The surface that the binder covered on its target, a HEPN domain-containing protein from Bacillota, was formed by helices and their neighbouring loops. It mixed aliphatic and aromatic side chains with polar and charged ones.

The target had this sequence: MGRRRDRSGDSRRYYDWLANAKEDLDAAEILLDSDSTLNACAFHCQQCAEKALKGYVLFKTHQHLDGHNLAWLCRQAMKIDRRFSEWLDESVILNRYYIETRYPADIPLNLDYKTVNRAYDMARSMYRFICDEVYENSDTED

The starting design, a helical minibinder of 66 residues, had this one: QSLEEAAREIARRKGIELSDEEIRQFARFLHSTFGGSDEDVAVSLYLFARHGLFEVLVDQFRRSQQ

Predicted structure:
């Protein structure tokens, strides 16, 4: 039987979301090494956190969450596990850096290394926490 | 509470003048920025305001209009 035409849409598998989040985290790590790519690094940190949270909620509840509102996504995760409250403020801040880099200004946004490294540490810590909860508490049950 | 009502309320509290037309345009900007329902976006707006970042959103909105 031949392959059917692709159904457009988001993956229904939580592990696809977590794998894509890892790709964003790896990209952020590379981009952190140069001052000229710090805005791009911050973007990938936001993308990592977004995809990781979507994968987590999909794993726990089978719900497909949409959108780019990182603070809202974090709040959905908090309904499942209150420990996510530890990242709510950082989720707002990470959304801020995504928002501030979205519209070019006459003078480029001047994110410094320290600020972006903090965003990277946050995305990494959230990603690792989610993977620990998903893979150490999962044995393939859905 | 609608997103326009939330934006107007927060702007008044902070002494930021936005005309009715600007509030409508700002709401469209917020939807494109956050996505989601009016309610979801309004909650995000309040979270930004709680962190002292409402002015950041207004500044980005004004840049988006240039």
């Amino acid at each position: 039987m031949g392959r059917r035409r692709d159904r457009s849409g988001d993956s229904r598998r939580y592990y696809d979301w977590l794998a894509n989040a890892k790709e964003d985290l790896d990209a952020a790590e590379i981009l952190l090494d140069s001052d000229s790519t710090l805005n791009a690094c911050a973007f990938h940190c936001q993308q990592c956190a977004e995809k990781a949270l979507k994968g987590y909620v999909l794993f726990k509840t089978h719900q497909h969450l949409d959108g780019h509102n990182l603070a809202w996504l974090c709040r959905q995760a908090m309904k499942i596990d209150r420990r996510f409250s530890e990242w709510l403020d950082e989720s707002v801040i990470l959304n801020r850096y995504y928002i501030e880099t979205r519209y070019p200004a006459d003078i480029p946004l001047n994110l410094d290394y320290k600020t972006v490294n903090r965003a990277y540490d946050m995305a990494r810590s959230m990603y690792r926490f989610i993977c620990d909860e998903v893979y150490e508490n999962s044995d393939t049950e859905d | 509470q609608s997103l326009e009502e939330a934006a107007r309320e927060i702007a008044r509290r902070k002494g930021i003048e936005l005309s009715d037309e600007e509030i409508r345009q700002f709401a469209r900007f917020l939807h494109s920025t956050f996505g989601g329902s009016d309610e979801d976006v309004a909650v995000s707006l309040y979270l930004f305001a709680r962190h002292g970042l409402f002015e950041v959103l207004v500044d980005q909105f004004r840049r988006s209009q240039q």

All structures and effects on binding described here were predicted by computation, and none was measured. Each mutant was compared with the baseline, the best design up to that point, and its mutations were carried forward only if it ranked higher.

Changing binder Phe34 to Arg and Arg50 to Met gave a mutant that ranked lower than the starting design. Phe34, in the binder's second helix, had rested against target Asn69 and Ile99, while Arg50, in the third, had no steady partner. The mutant could not be placed reliably on the target. A charge beside nonpolar Ile99 was a plausible cause, although the two mutations were not separated.

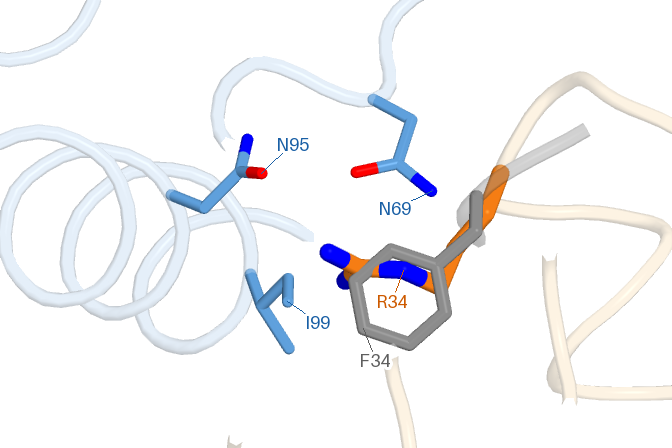
Binder Phe34 (gray) to Arg (orange), overlaid on the baseline pose, with target Asn69, Asn95 and Ile99 in blue. The close-ups each come from a single predicted structure, whose polar contacts are dashed; the text follows the consensus of the predictions, so the two can differ.

Ser44 to His with Arg50 to Tyr came out behind in the prediction. Binder Ser44, in the third helix, had formed a hydrogen bond with target Asn69. The mutant's position was uncertain, but an imidazole ring may have been too bulky for a site that suited a small hydroxyl.

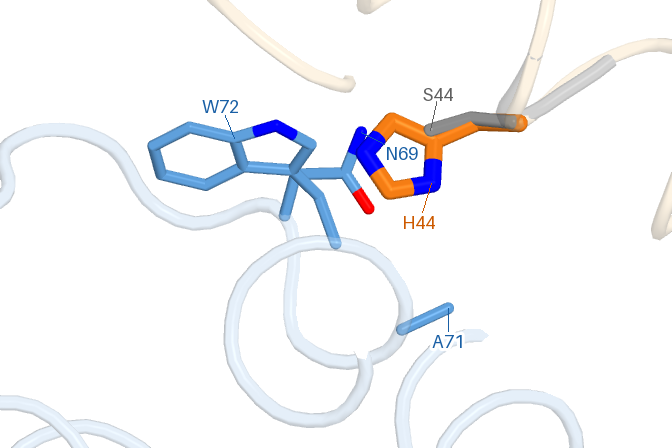
Ser44 to His, overlaid on the baseline pose, with target Asn69, Ala71 and Trp72.

The pair Asp40 to Leu and Leu53 to Lys was predicted to be damaging. Binder Asp40, in the third helix, had touched and hydrogen-bonded to target Trp72, and Leu53, in the fourth, had lain against target Arg96. No dependable complex emerged. A leucine side chain cannot accept a hydrogen bond, and lysine would bring a like charge near arginine, so either mutation could have contributed.

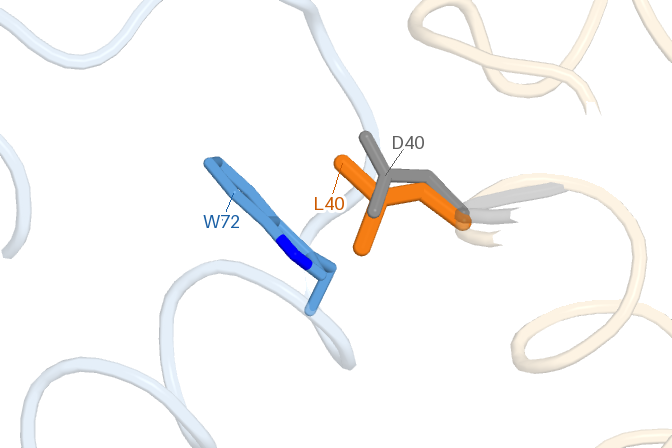
Asp40 to Leu, overlaid on the baseline pose, with target Trp72.

A mutant carrying Val43 to Tyr, Val56 to Tyr and Ser64 to Ala ranked lower. Binder Val43 had met target Arg75, Val56 had met target Glu100, and Ser64 had only grazed target Tyr103. With no trustworthy placement of the mutant, the contacts did not show which change was responsible.

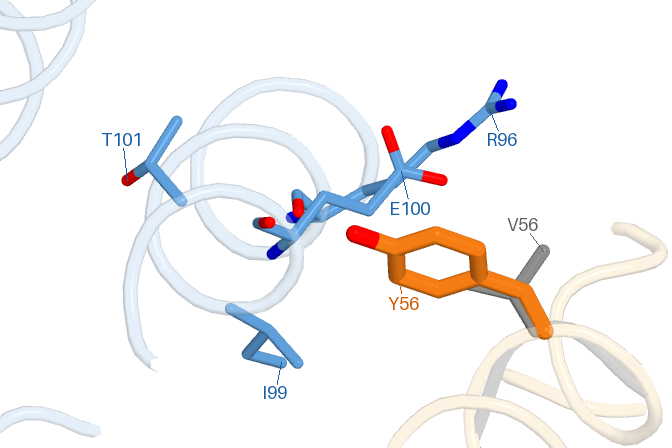
Val56 to Tyr, overlaid on the baseline pose, with target Arg96, Ile99 and Glu100.

Predicted affinity was lower with Phe34 to Val and Arg63 to Lys. Both mutations shortened a contacting binder side chain, the first facing target Asn69 and Ile99 and the second facing Ala105 in a target loop. The new arrangement was unresolved, though valine's short reach and weak preference for helices offered a possible explanation.

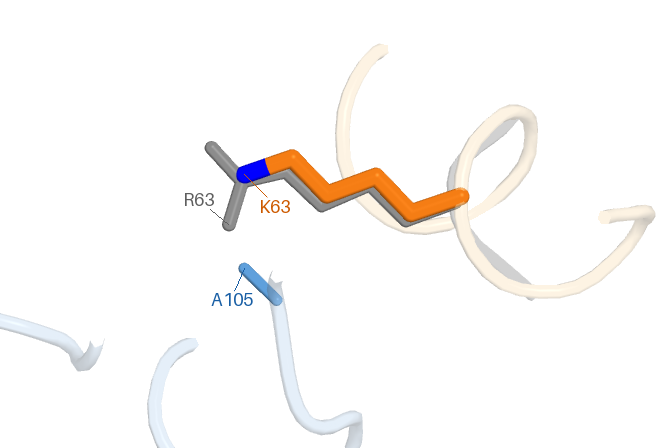
Arg63 to Lys, overlaid on the baseline pose, with target Ala105.

Val56 to Lys with Ser64 to Trp came out behind in the prediction, leaving the starting design as the baseline. These fourth-helix positions had faced target Glu100 and Tyr103, respectively. A salt bridge and a pairing of aromatic rings were conceivable, but the model gave no reliable complex to support either. Complementary groups help only if the geometry lets them meet.

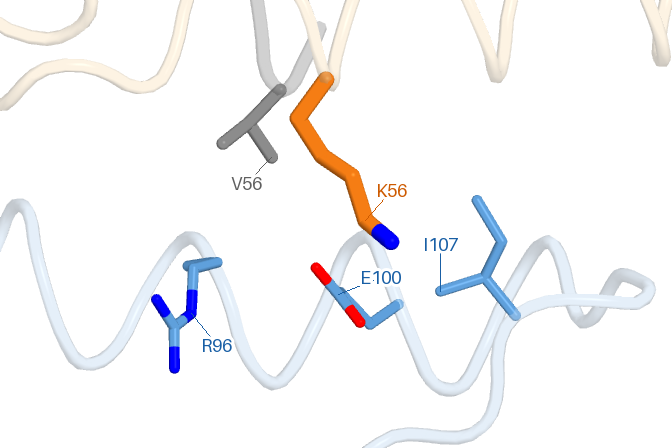
Val56 to Lys, with target Arg96, Glu100 and Ile107.

A mutant combining Thr33 to Leu, Phe34 to Leu and Leu53 to Val ranked far higher and became the baseline. Binder Leu33 gave up threonine's hydrogen bond to target Arg102 and settled against Tyr98, Ile99 and Arg102. Leu34 kept the contact with target Asn69, lost that with Ile99 and formed a backbone-to-backbone hydrogen bond with His68. Val53 still met target Arg96, and binder Gln60 gained a hydrogen bond to the backbone of target Tyr103. The leucines may have seated the second helix better, but no single mutation could be credited.

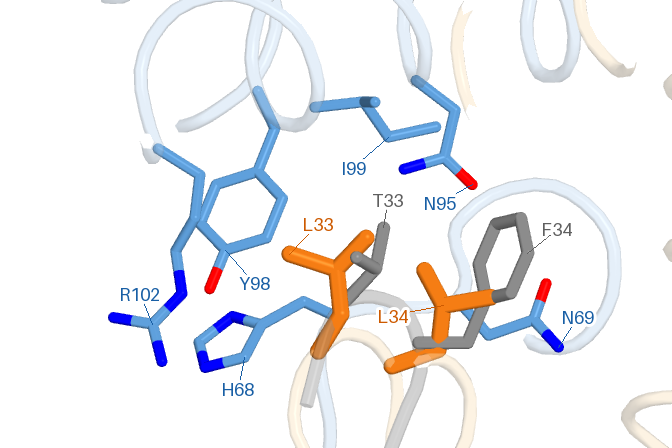
Phe34 to Leu and Thr33 to Leu, with target His68, Asn69, Tyr98, Ile99 and Arg102.

The modelled interface deteriorated on changing Gln60 to Met. This fourth-helix glutamine had touched target Ile99 and Glu100 while hydrogen-bonding to the Tyr103 backbone. Methionine lay against Ile99 and Tyr103 without that bond, and contact with Tyr103 was gained by binder Leu33 but lost by Ser64. Since glutamine and methionine are similar in size, the missing amide was the likely cause.

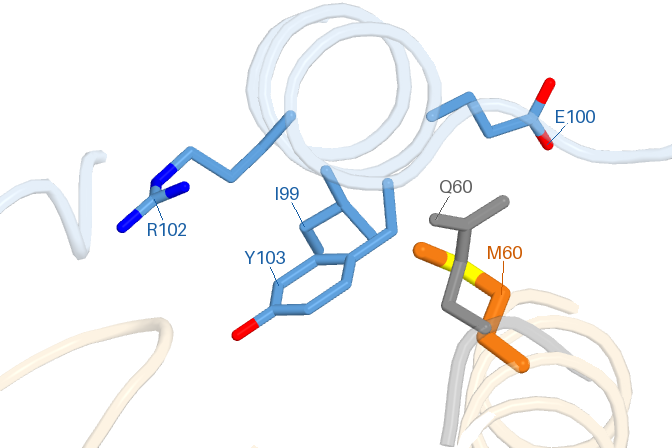
Gln60 to Met, with target Ile99, Glu100, Arg102 and Tyr103.

Together, His51 to Tyr and Val53 to Tyr were predicted to be severely damaging. Binder His51, in the third helix, had hydrogen-bonded to target Asp89 and touched Val92, while Val53 had adjoined target Arg96. The mutant found no convincing position. The larger rings may have crowded this target helix or disrupted the bond to Asp89.

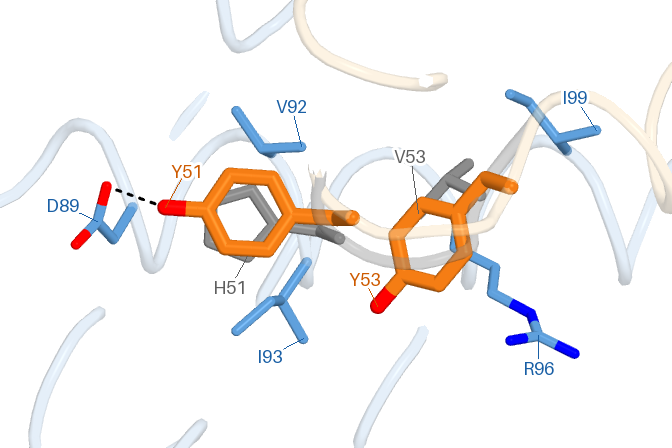
His51 to Tyr and Val53 to Tyr, with target Asp89, Val92, Ile93 and Arg96.

Val43 to Trp came out ahead in the prediction and was carried forward. Where the third-helix valine had reached only target Arg75, tryptophan spread over Ala71, Trp72 and Arg75, and binder Leu47 gained a contact with target Leu88. The broad indole probably covered nonpolar surface that valine had left open. Tyrosine had appeared here only alongside other mutations, so that earlier result did not rule out an aromatic ring.

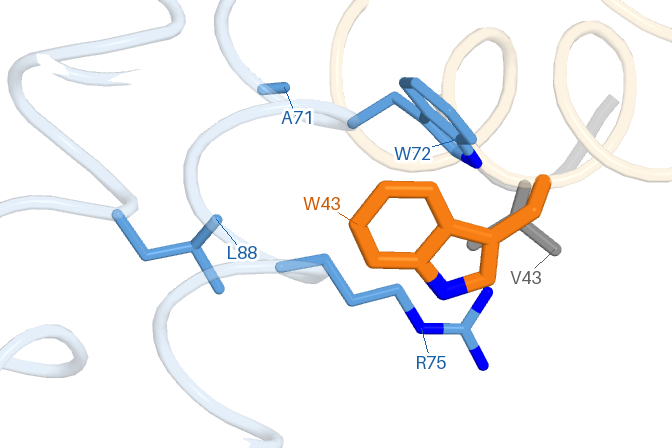
Val43 to Trp, with target Ala71, Trp72, Arg75 and Leu88.

With Leu34 to Tyr and Leu47 to Arg, predicted affinity was much lower. Binder Leu34 had fitted against the target loop at His68 and Asn69, and Leu47 against target Leu88 and Val92. The mutant's contacts could not be established. Arginine would put a charge on an aliphatic patch, and tyrosine a long, rigid side chain beside the loop, and either may have been costly.

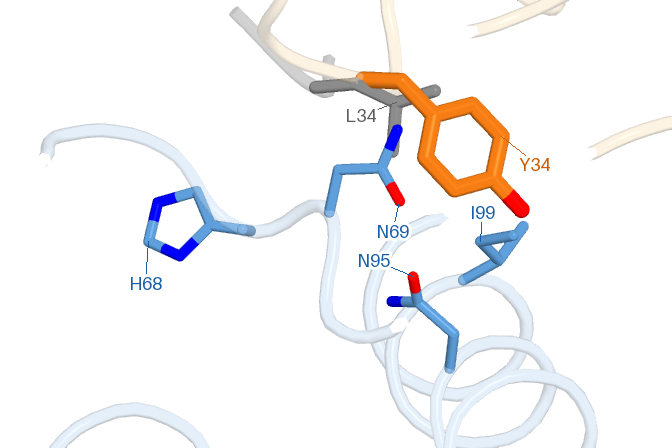
Leu34 to Tyr, with target His68, Asn69, Asn95 and Ile99.

Gln60 to Met, now made on the baseline containing Trp43, ranked far lower. Here the binder's glutamine had hydrogen-bonded to the backbone at both target Glu100 and Tyr103, whereas methionine merely touched Ile99 and Tyr103. Binder Leu33, Val56 and Ser64 also lost their respective contacts with target Tyr98, Arg96 and Tyr103. The amide therefore appeared to help position the surrounding interface.

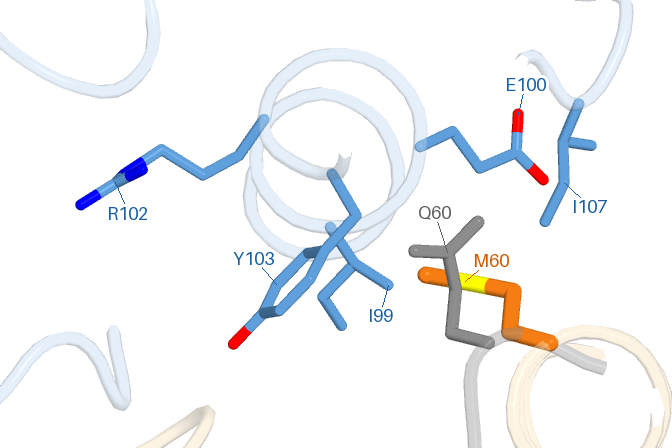
Gln60 to Met, with target Ile99, Glu100, Tyr103 and Ile107.

Changing Leu33 to Phe made the modelled interface deteriorate sharply. Phenylalanine met the same target residues as leucine: Tyr98, Ile99 and Arg102. Elsewhere, binder Phe29 parted from target Tyr103, although Asp40 gained a salt bridge with target Arg75 and Val56 reached target Ile99. The ring may have shifted the second helix, but the contacts did not fully explain so large a decline.

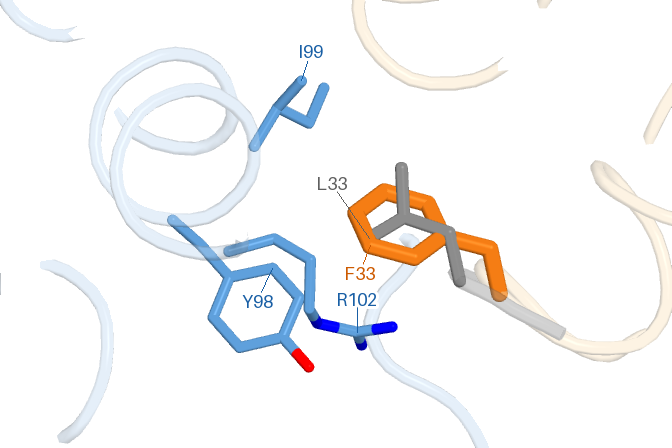
Leu33 to Phe, with target Tyr98, Ile99 and Arg102.

The combination of Leu33 to Pro, Asp40 to Pro and Gln60 to Val came out far behind in the prediction. No credible binding arrangement remained. Proline lacks the backbone hydrogen that helices depend on and could have distorted both the second and third helices. The mutations also removed the side chains that had hydrogen-bonded to target Trp72, Glu100 and Tyr103.

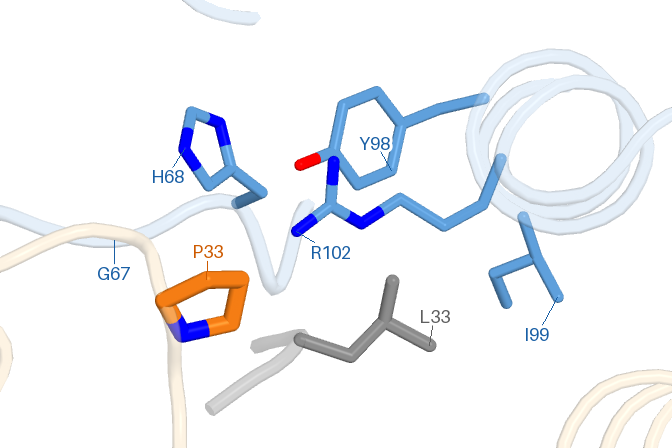
Leu33 to Pro, overlaid on the baseline pose, with target His68, Tyr98, Ile99 and Arg102.

On its own, Leu33 to Glu was predicted to be highly damaging. Glutamate lost leucine's contacts with target Tyr98, Ile99 and Arg102 and only brushed His68 and Tyr103. Binder Phe29 separated from Tyr103, and Gln60 lost its bond to that residue and its packing against target Glu100. Despite the nearby arginine, this site seemed to favor a hydrocarbon over a negative charge.

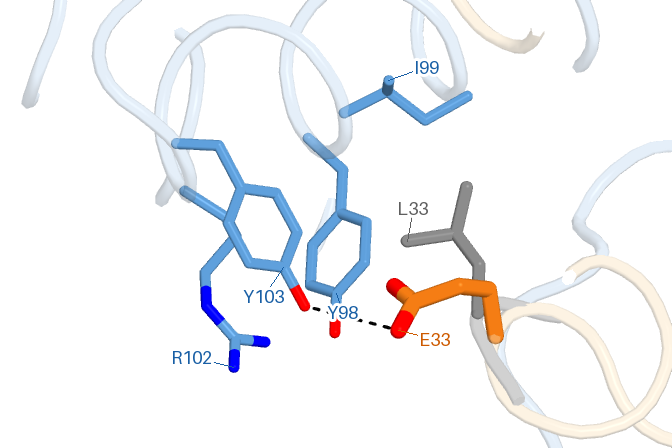
Leu33 to Glu, with target Tyr98, Ile99, Arg102 and Tyr103.

Predicted affinity was higher with Val41 to Leu and Leu57 to Ala, and both entered the baseline. Binder position 41, in the third helix, only skimmed target Asn69 before and after, while Ala57, in the fourth, kept little of leucine's contact with target Ile99. The gains lay elsewhere, as binder Leu34 came against target His68 and Ile99 and Val53 reached target Val92. Binder Gln60 lost its packing against target Tyr103 but kept the hydrogen bond. The smaller alanine may have let its neighbours settle closer, though its effect was not separated from that of Leu41.

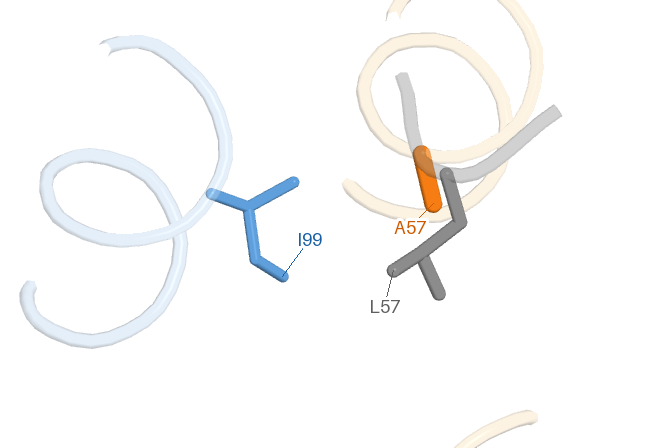
Leu57 to Ala, with target Ile99.

A mutant with Leu33 to Val, Leu34 to Phe and Gln60 to Thr ranked lower. Binder Val33 touched target Tyr98 and Tyr103 but lost Ile99, Arg102 and a hydrogen bond from its own backbone to Tyr98. Phe34 kept the bond to target His68 and exchanged contact with Tyr98 for Asn95. Thr60 made neither of glutamine's hydrogen bonds, although binder Arg63 gained one to the target Tyr103 backbone. Binder Phe48 and Ser64 also parted from target Ile99 and Tyr103, respectively. Shorter reach at positions 33 and 60 was a plausible cause.

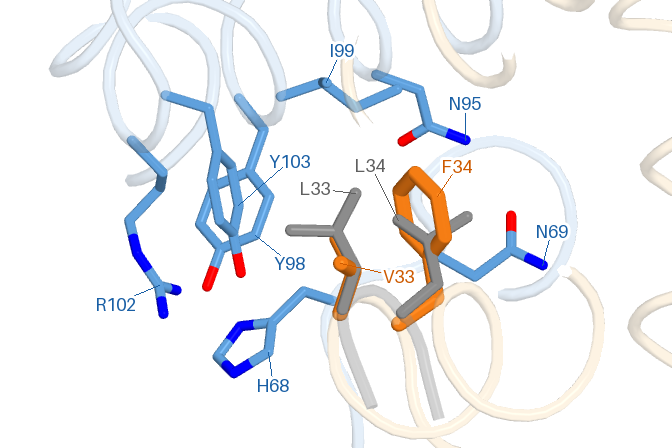
Leu34 to Phe and Leu33 to Val, with target His68, Asn69, Asn95, Tyr98, Ile99 and Tyr103.

The best design overall carried Thr33 to Leu, Phe34 to Leu, Val41 to Leu, Val43 to Trp, Leu53 to Val and Leu57 to Ala. It ranked far higher than the starting design, and its interface was predicted with confidence.

Its sequence was: QSLEEAAREIARRKGIELSDEEIRQFARFLHSLLGGSDEDLAWSLYLFARHGVFEVAVDQFRRSQQ

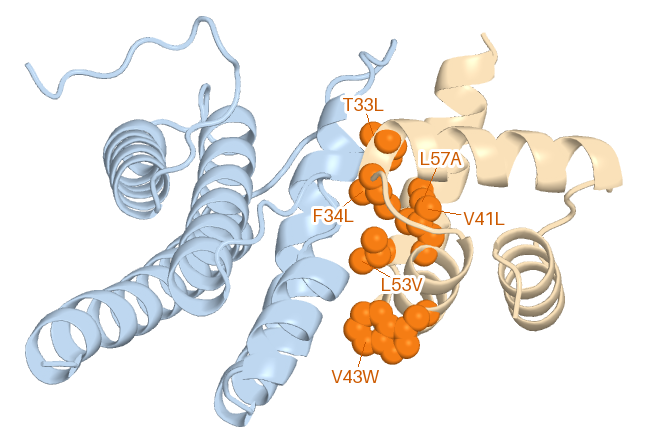
The final complex, with the target pale blue, the binder pale orange and side chains that differ from the start as orange spheres.

Against this target, the predictions favored nonpolar side chains of well-matched size, supported by specific hydrogen bonds. Single mutations gave the clearest evidence. Binder position 33 did best with leucine against target Tyr98, Ile99 and Arg102, position 43 with tryptophan beside target Ala71 and Arg75, and position 60 with glutamine bonded to the target backbone at Glu100 and Tyr103.

Combined mutations gave weaker support to leucine at binder position 34, beside the target's His68 loop, and to small side chains at 53 and 57, the latter together with Leu41. The favored design also kept binder Phe29, Leu47, Phe48 and Val56 as nonpolar contacts, with Asp40, Ser44 and His51 hydrogen-bonded to target Trp72, Asn69 and Asp89, respectively. The predictions argued directly against phenylalanine or glutamate at 33 and methionine at 60. Less directly, they argued against prolines in the contacting helices, charges in place of nonpolar contacts, and losing the side chains that made those hydrogen bonds.